# Minibinder substitutions against a CopZ zinc binding domain-containing protein

The target is the CopZ zinc binding domain-containing protein from Thermoanaerobacteraceae.

Target sequence: MNCPKCGTEGIKVFAETVFNLLKDEEKERFQDGLYFACTNPSCPVAYFGEKTFEVDLIKTTLWYKDEGDDVYLCYCNKVSRGEIKKAFRQVGPDLKAILALTGACGGGKCRTENPLGRCCHSVIEQYVEELKTFS

Starting binder sequence: NNNHKGISEDKLINGYIQYKQNREYLERLRKELKEKKSKGMSARERRLLLNRAELLLEETREVMEFGGFEEDEDYKELEKEVEELIEEVKN

Predicted starting complex, target first:
Amino acid sequence: MNCPKCGTEGIKVFAETVFNLLKDEEKERFQDGLYFACTNPSCPVAYFGEKTFEVDLIKTTLWYKDEGDDVYLCYCNKVSRGEIKKAFRQVGPDLKAILALTGACGGGKCRTENPLGRCCHSVIEQYVEELKTFS
Amino acid sequence: NNNHKGISEDKLINGYIQYKQNREYLERLRKELKEKKSKGMSARERRLLLNRAELLLEETREVMEFGGFEEDEDYKELEKEVEELIEEVKN
């Protein structure tokens, strides 16, 4: 299923994820159905499928749309890119130590809190790999 | 006790929280399937239920891989039950 605006192939997500991440005032417009995330950072579409919702209707900042240090990579425990970077500088490229120091990946609420409804481990691992390359 | 109380205990607790959440979701899908089959399940309802079951399977496998639960008997049973649900929805 491709994004109706940019044509990028969407990532299948739980409808529950979309519903939970909509701003409260937009939840009345939600309709149960098939949903996909648009992960194109240049596209204003956040989710599409049964309905289309743009990023400004989402109550949190999506990590694949924004590279800022304040953006969460672990939404369950509210651990930002900046906090992962700080931990990386303190303990080095040790993913296990970084997760322990920051408390990332500990919450078990990914289906409702994470923008893709998935475990944040791979996203943080990928970011740590980027940090290794940059330093 | 350091490994049991420290990092290992935290990982085990988080794994059980996720397992319970996925088990609860499975049970919700099972109830939905039973109810919709008794009323005559539409093609749209079947597609939605199948999609949810497939997502649950992907999520469960991802947690098993990244959480280190591939050999955990509870998680292996959960994975098998979700696979069985998917086949039941298709029938």

All structures are generated by a model, and all effects on binding are predicted from them, not measured.

## Design 1: R47E and L55A

On helix 2 of the starting binder, R47 rests against target L34, and L55 lies across target K12, V13 and F14. With both replaced, predicted affinity decreases sharply. The binder cannot be placed reliably, and either the charge reversal or the loss of leucine's bulk could be responsible. The starting design remains the current lead.

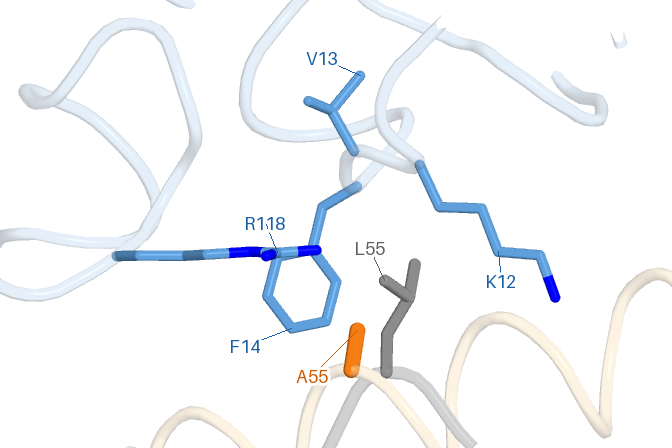
L55A beside target K12, V13, F14 and R118, with the old side chain gray, the new one orange and target residues blue. In every panel, a dashed line is a polar contact in that particular model; the discussion ignores those that don't recur across predictions.

## Design 2: Y25I and F66S

Two binder aromatics change: Y25 on helix 1, which touches target F14 and R111, and F66 on helix 2, which touches target H121. Predicted binding is far weaker. No dependable binding mode emerges, perhaps because one or both rings supply essential packing.

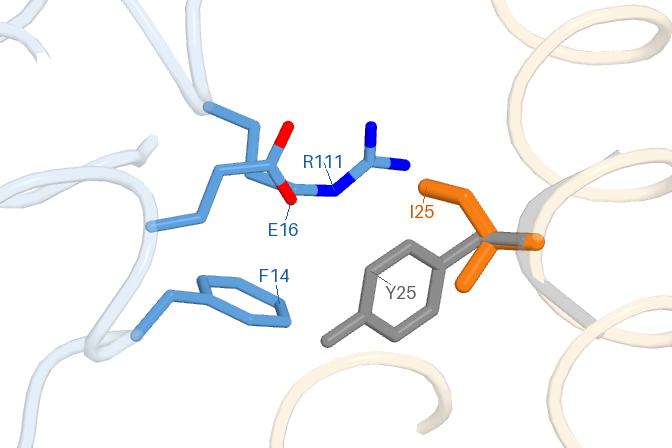
Y25I overlaid on the earlier pose, with target F14, E16 and R111.

## Design 3: L55Q

Binder L55, which covers target K12, V13 and F14, now changes alone. The result is a large predicted loss, with the binder's position left uncertain. Glutamine is similar in size to leucine but polar, so this site probably needs a nonpolar surface.

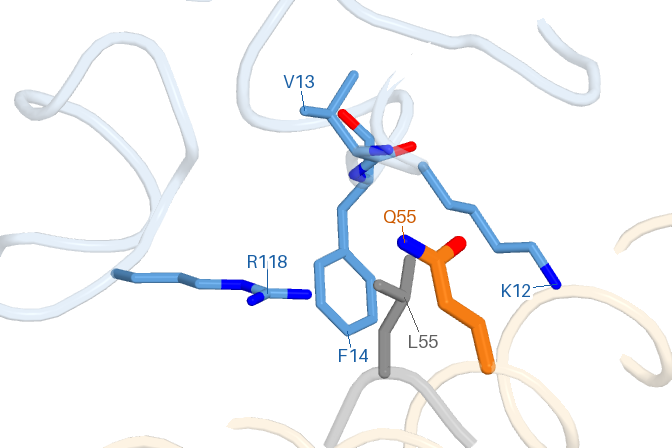
L55Q with target K12, V13, F14 and R118.

## Design 4: Q21A

Q21, on binder helix 1, hydrogen bonds to the backbone of target G108. Replacing it with alanine is predicted to improve binding. A21 only grazes target G108 and R111, while binder N22 loses its hydrogen bond to target R111 and binder E59 leaves target F14. These contacts do not explain the gain, though a small side chain may fit more easily beside the target's glycine-rich loop. This design becomes the current lead, and Q21A is carried forward.

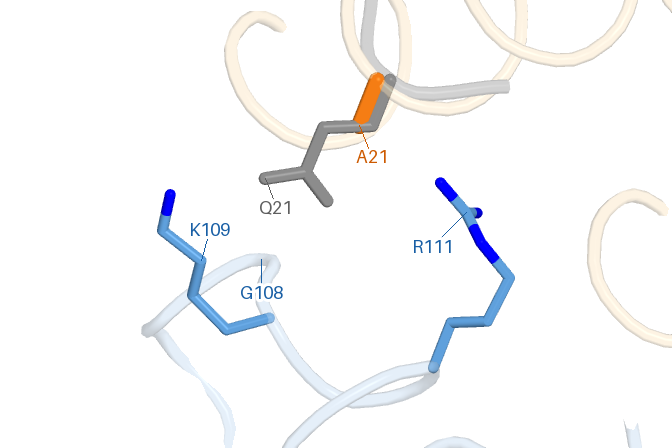
Q21A beside target G108, K109 and R111.

## Design 5: A21Y

Tyrosine replaces binder A21, which lightly touches target G108 and R111. The variant is a poorer predicted binder than the current lead. Y21 reaches target K109 and binder E59 returns to target F14, but binder Q18 loses target G108. The ring may crowd the loop despite adding a contact.

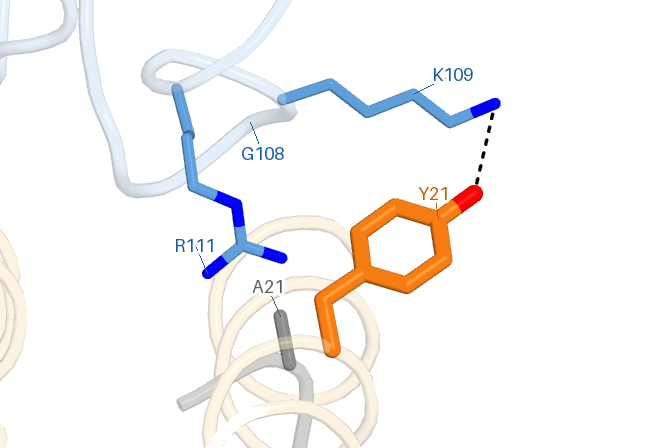
A21Y beside target G108, K109 and R111.

## Design 6: F66Q

Binder F66 sits against H121 and S122 on a target helix. With glutamine there, predicted affinity is about the same, and the current lead stays. Q66 just brushes target S122, and binder R47 loses target L34. The ring seems dispensable, which points toward Y25I as the problem in design 2, although serine at 66 is not tested alone.

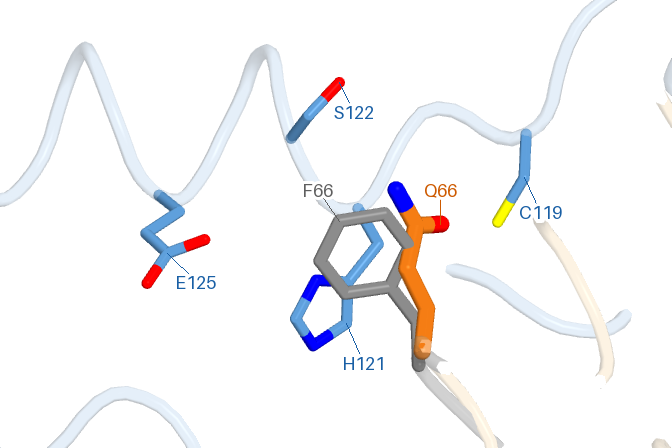
F66Q near target C119, H121 and S122.

## Design 7: A21L and N51D

Binder A21 skims target G108 and R111, and N51 on helix 2 contacts target L34. Together, their substitutions are predicted to impair binding. L21 scarcely reaches target R111, while D51 keeps target L34 and forms a salt bridge with target K12. Among other changes, binder R44 loses its hydrogen bond to target D32, and binder E62 its salt bridge to target R118. Excess bulk at 21 would fit design 5, but neither substitution is isolated.

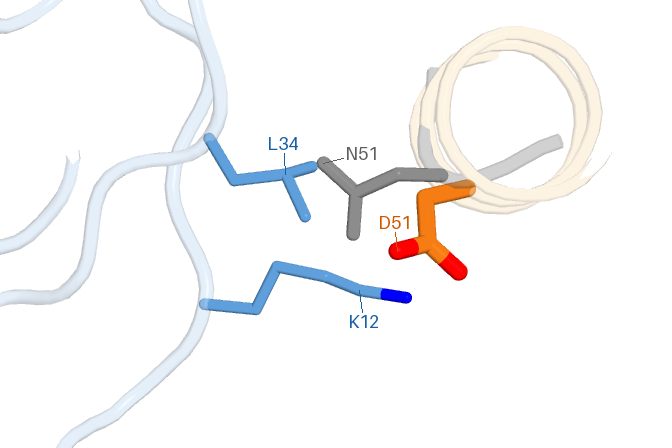
N51D with target K12 and L34.

## Design 8: Y25R and R44I

Binder Y25 lies against target F14, E16 and R111 and hydrogen bonds to E16. R44, on binder helix 2, bonds to the backbone of target D32 and pairs with target E50. Replacing both greatly decreases predicted affinity. The modelled complex is unreliable, and the cause could be the missing ring, the missing polar links, or a new positive charge near target R111.

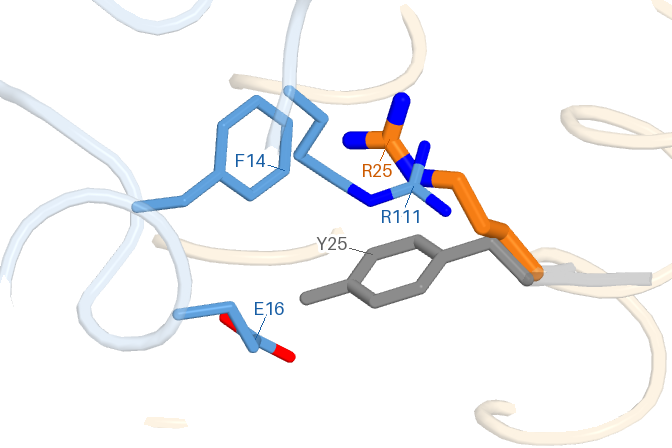
Y25R overlaid on the earlier pose, with target F14, E16 and R111.

## Design 9: E62D

This substitution shortens E62, which forms a salt bridge from binder helix 2 to target R118. Predicted binding is essentially unchanged, and the current lead keeps glutamate. D62 preserves the bridge and touches target C119, with contacts both gained and lost elsewhere. Either acid appears long enough to reach the arginine.

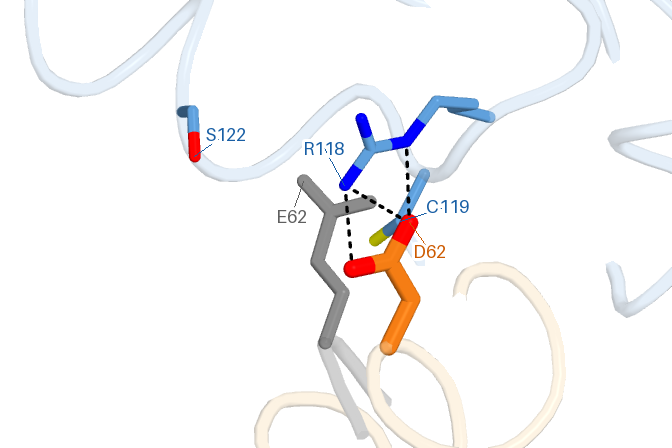
E62D with target R118, C119 and S122.

## Design 10: E58R

Binder E58, a helical turn earlier, also pairs with target R118. Reversing its charge brings a predicted loss. R58 still contacts R118, but two positive groups now sit close together, and binder R28 loses its bridge to target E16. Repulsion in place of attraction is the likely cost.

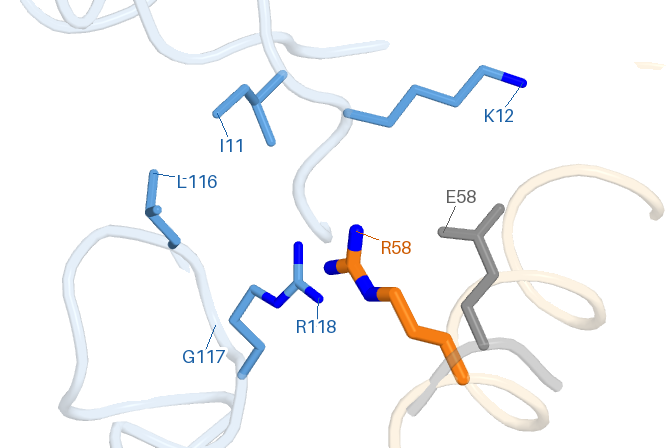
E58R near target K12, G117 and R118.

## Design 11: L48T

L48, on binder helix 2, nestles against target loop residues G33 and L34. Predicted binding is weaker with threonine. T48 keeps only L34, the binder shifts, and its R44 no longer bonds to target D32. The shorter, more polar side chain probably covers the loop less well, and new contacts elsewhere do not appear to compensate.

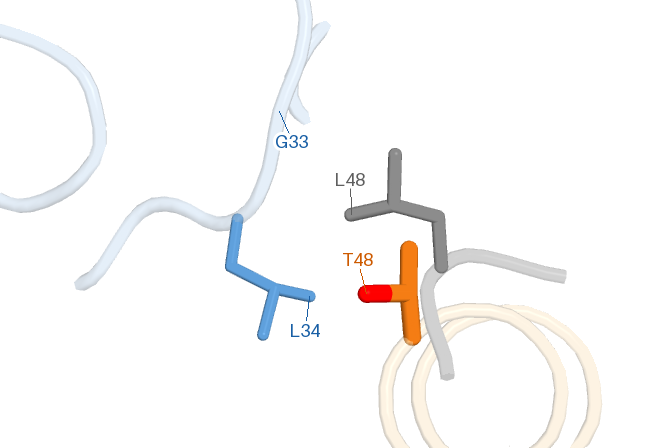
L48T with target G33 and L34.

## Design 12: L55V

Valine takes the place of binder L55 over target K12, V13 and F14. This is a much poorer predicted binder, with no trustworthy placement on the target. Being nonpolar is apparently not enough: valine has less reach and, branching close to the backbone, suits a helix less well.

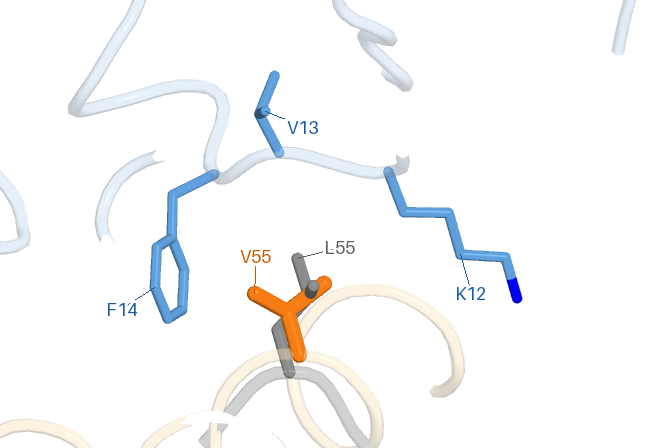
L55V with target K12, V13 and F14.

## Design 13: L55N and E59Y

Binder L55, on target K12, V13 and F14, changes along with binder E59, the salt bridge partner of target R111. Predicted affinity decreases steeply, and the new contacts cannot be read with confidence. Given L55Q, a polar amide at 55 could be enough to explain this, leaving the effect of E59Y unknown.

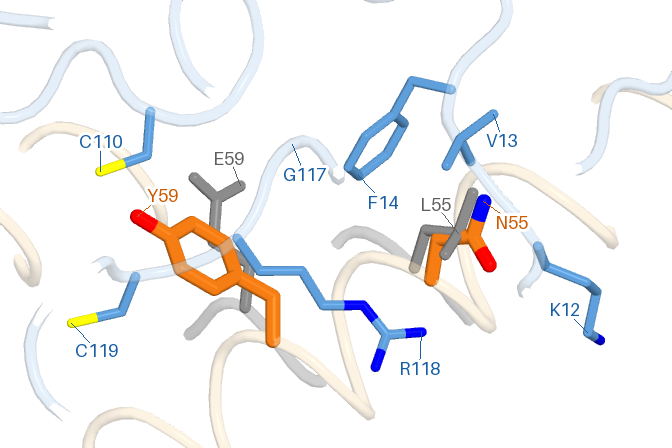
L55N and E59Y near target K12, V13, F14 and R118.

## Design 14: E59N

Asparagine removes the charge through which binder E59 pairs with target R111. There is no clear predicted gain or loss, so the current lead stands. N59 makes only glancing contact with target G117, R118 and C119, and binder R47 loses target L34. This salt bridge seems to contribute little overall.

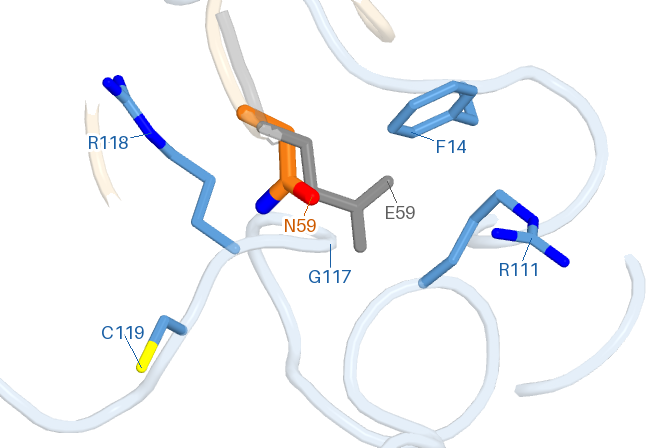
E59N among target R111, G117, R118 and C119.

## Design 15: Y25Q and L56R

Binder Y25 contacts target F14, E16 and R111, whereas L56 on helix 2 only grazes F14. The two substitutions are predicted to impair binding severely. No convincing complex forms in the model. Loss of the tyrosine ring is again a plausible cause, though arginine near the nonpolar F14 may contribute.

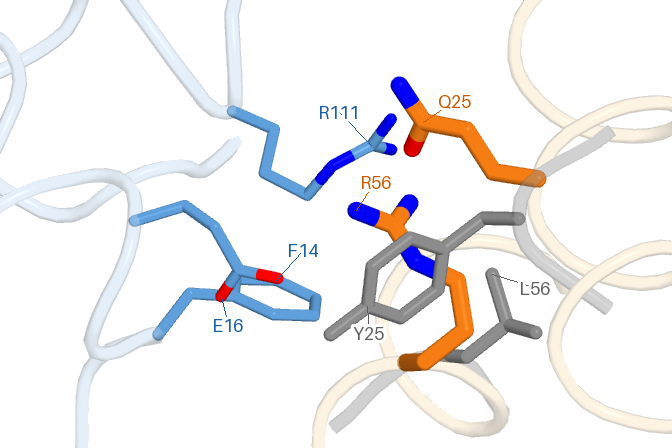
Y25Q and L56R overlaid on the earlier pose, with target F14, E16 and R111.

## Design 16: N14Q and L55H

N14, on binder helix 1, touches target G106, and binder L55 spans target K12, V13 and F14. With both substituted, predicted binding is much weaker and the binding mode is unresolved. The single substitutions at 55 make histidine's polar, flat ring the likelier cause.

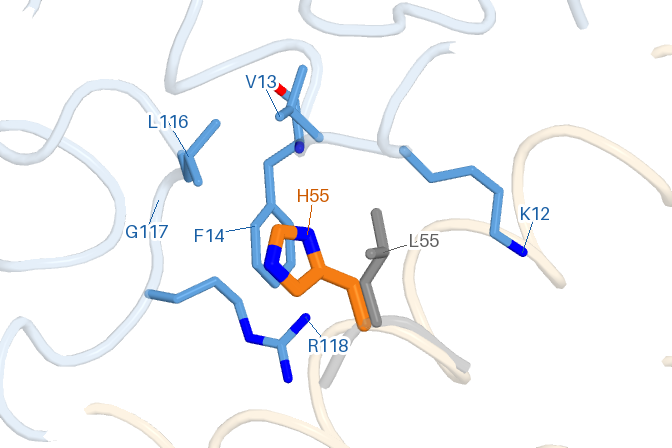
L55H overlaid on the earlier pose, near target K12, V13 and F14.

## Design 17: N51H and E62Y

Rings replace binder N51, which touches target L34, and binder E62, which pairs with target R118. A large predicted loss follows. Without a reliable structure, crowding at 51 cannot be distinguished from added bulk or lost charge at 62.

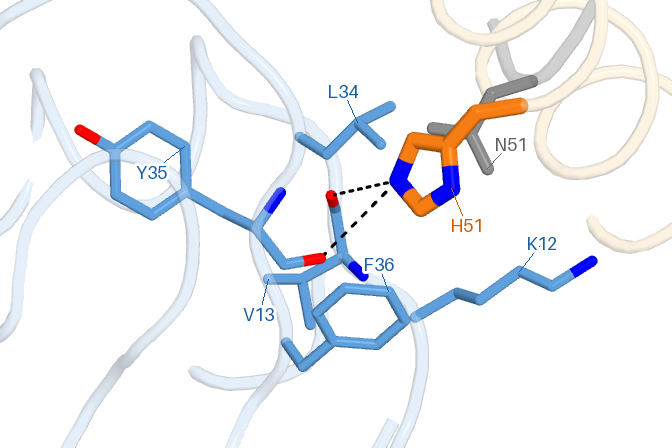
N51H near target K12, L34 and F36.

## Design 18: N14Q and G67F

Binder N14 rests on target G106, while G67 on helix 2 has no steady target contact. With both replaced, predicted affinity increases. Q14 stays on G106, and F67 lightly touches target C105. Binder R52 gains a salt bridge to target E16, and binder F66 trades target S122 for L99; binder Q18 and R47 lose their packing contacts. The benefit may come indirectly from these adjustments, and neither substitution can be credited alone. Both are carried into the current lead.

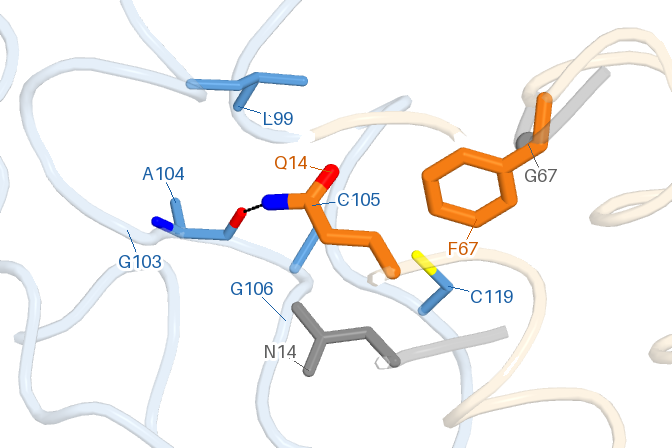
N14Q and G67F near target L99, C105 and G106.

## Design 19: Y25Q and N51M

Binder Y25 lies against target F14, E16 and R111, and binder N51 now hydrogen bonds to target K12 as well as touching target L34. Replacing them gives a far poorer predicted binder than the current lead. Its position on the target is uncertain, as with every variant lacking Y25, although losing the N51 amide may also matter.

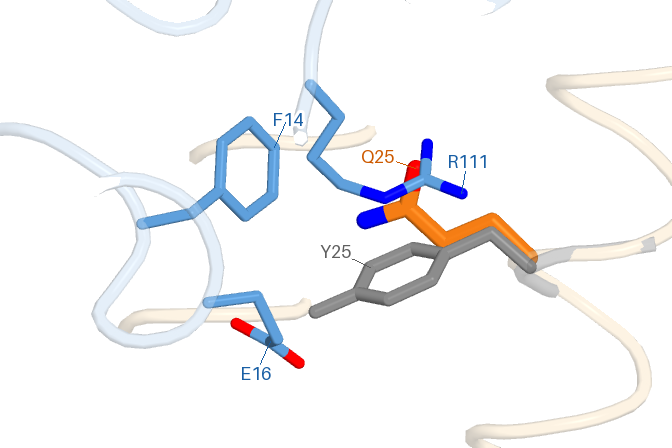
Y25Q overlaid on the earlier pose, with target F14, E16 and R111.

## Final design: N14Q, Q21A and G67F

Design 18 is the best overall, with a confidently modelled interface and much stronger predicted binding than the start.

Final binder sequence: NNNHKGISEDKLIQGYIQYKANREYLERLRKELKEKKSKGMSARERRLLLNRAELLLEETREVMEFFGFEEDEDYKELEKEVEELIEEVKN

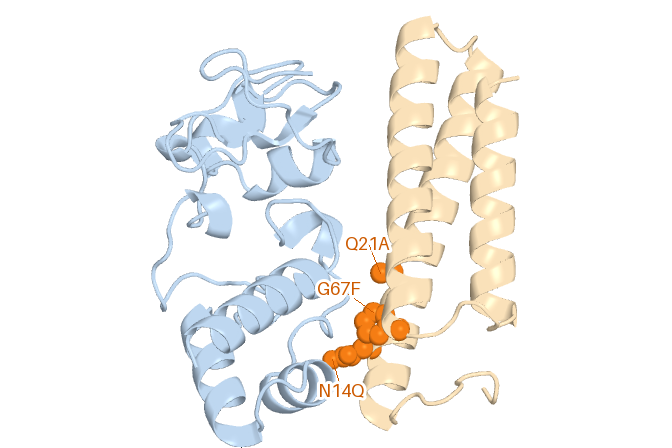
The final complex, with the target pale blue, the binder pale orange and the side chains from N14Q, Q21A and G67F as orange spheres.

## What this target wants from a binder

The predictions most clearly favor leucine at binder position 55, against target K12, V13 and F14. They also favor leucine over threonine at 48, on target G33 and L34. Tyrosine at 25 appears to be another anchor, covering target F14 and R111 and hydrogen bonding to E16, although it is only ever replaced alongside a second substitution.

Around this packing, the favored design matches the target's charges: binder E58 and E62 meet target R118, binder R44 meets target E50, and binder R52 meets target E16 and D32. Binder N51 adds a hydrogen bond to target K12. Near the target's glycine-rich loop, the predictions favor a small alanine at binder position 21, and Q14 with F67 as a pair. The binder tolerates E59N, E62D and F66Q individually, so not every modelled contact is essential.

The changes to avoid, on these predictions, are shorter or polar side chains at 55 and 48, positive charge at 58, bulk at 21 and, probably, removal of the ring at 25.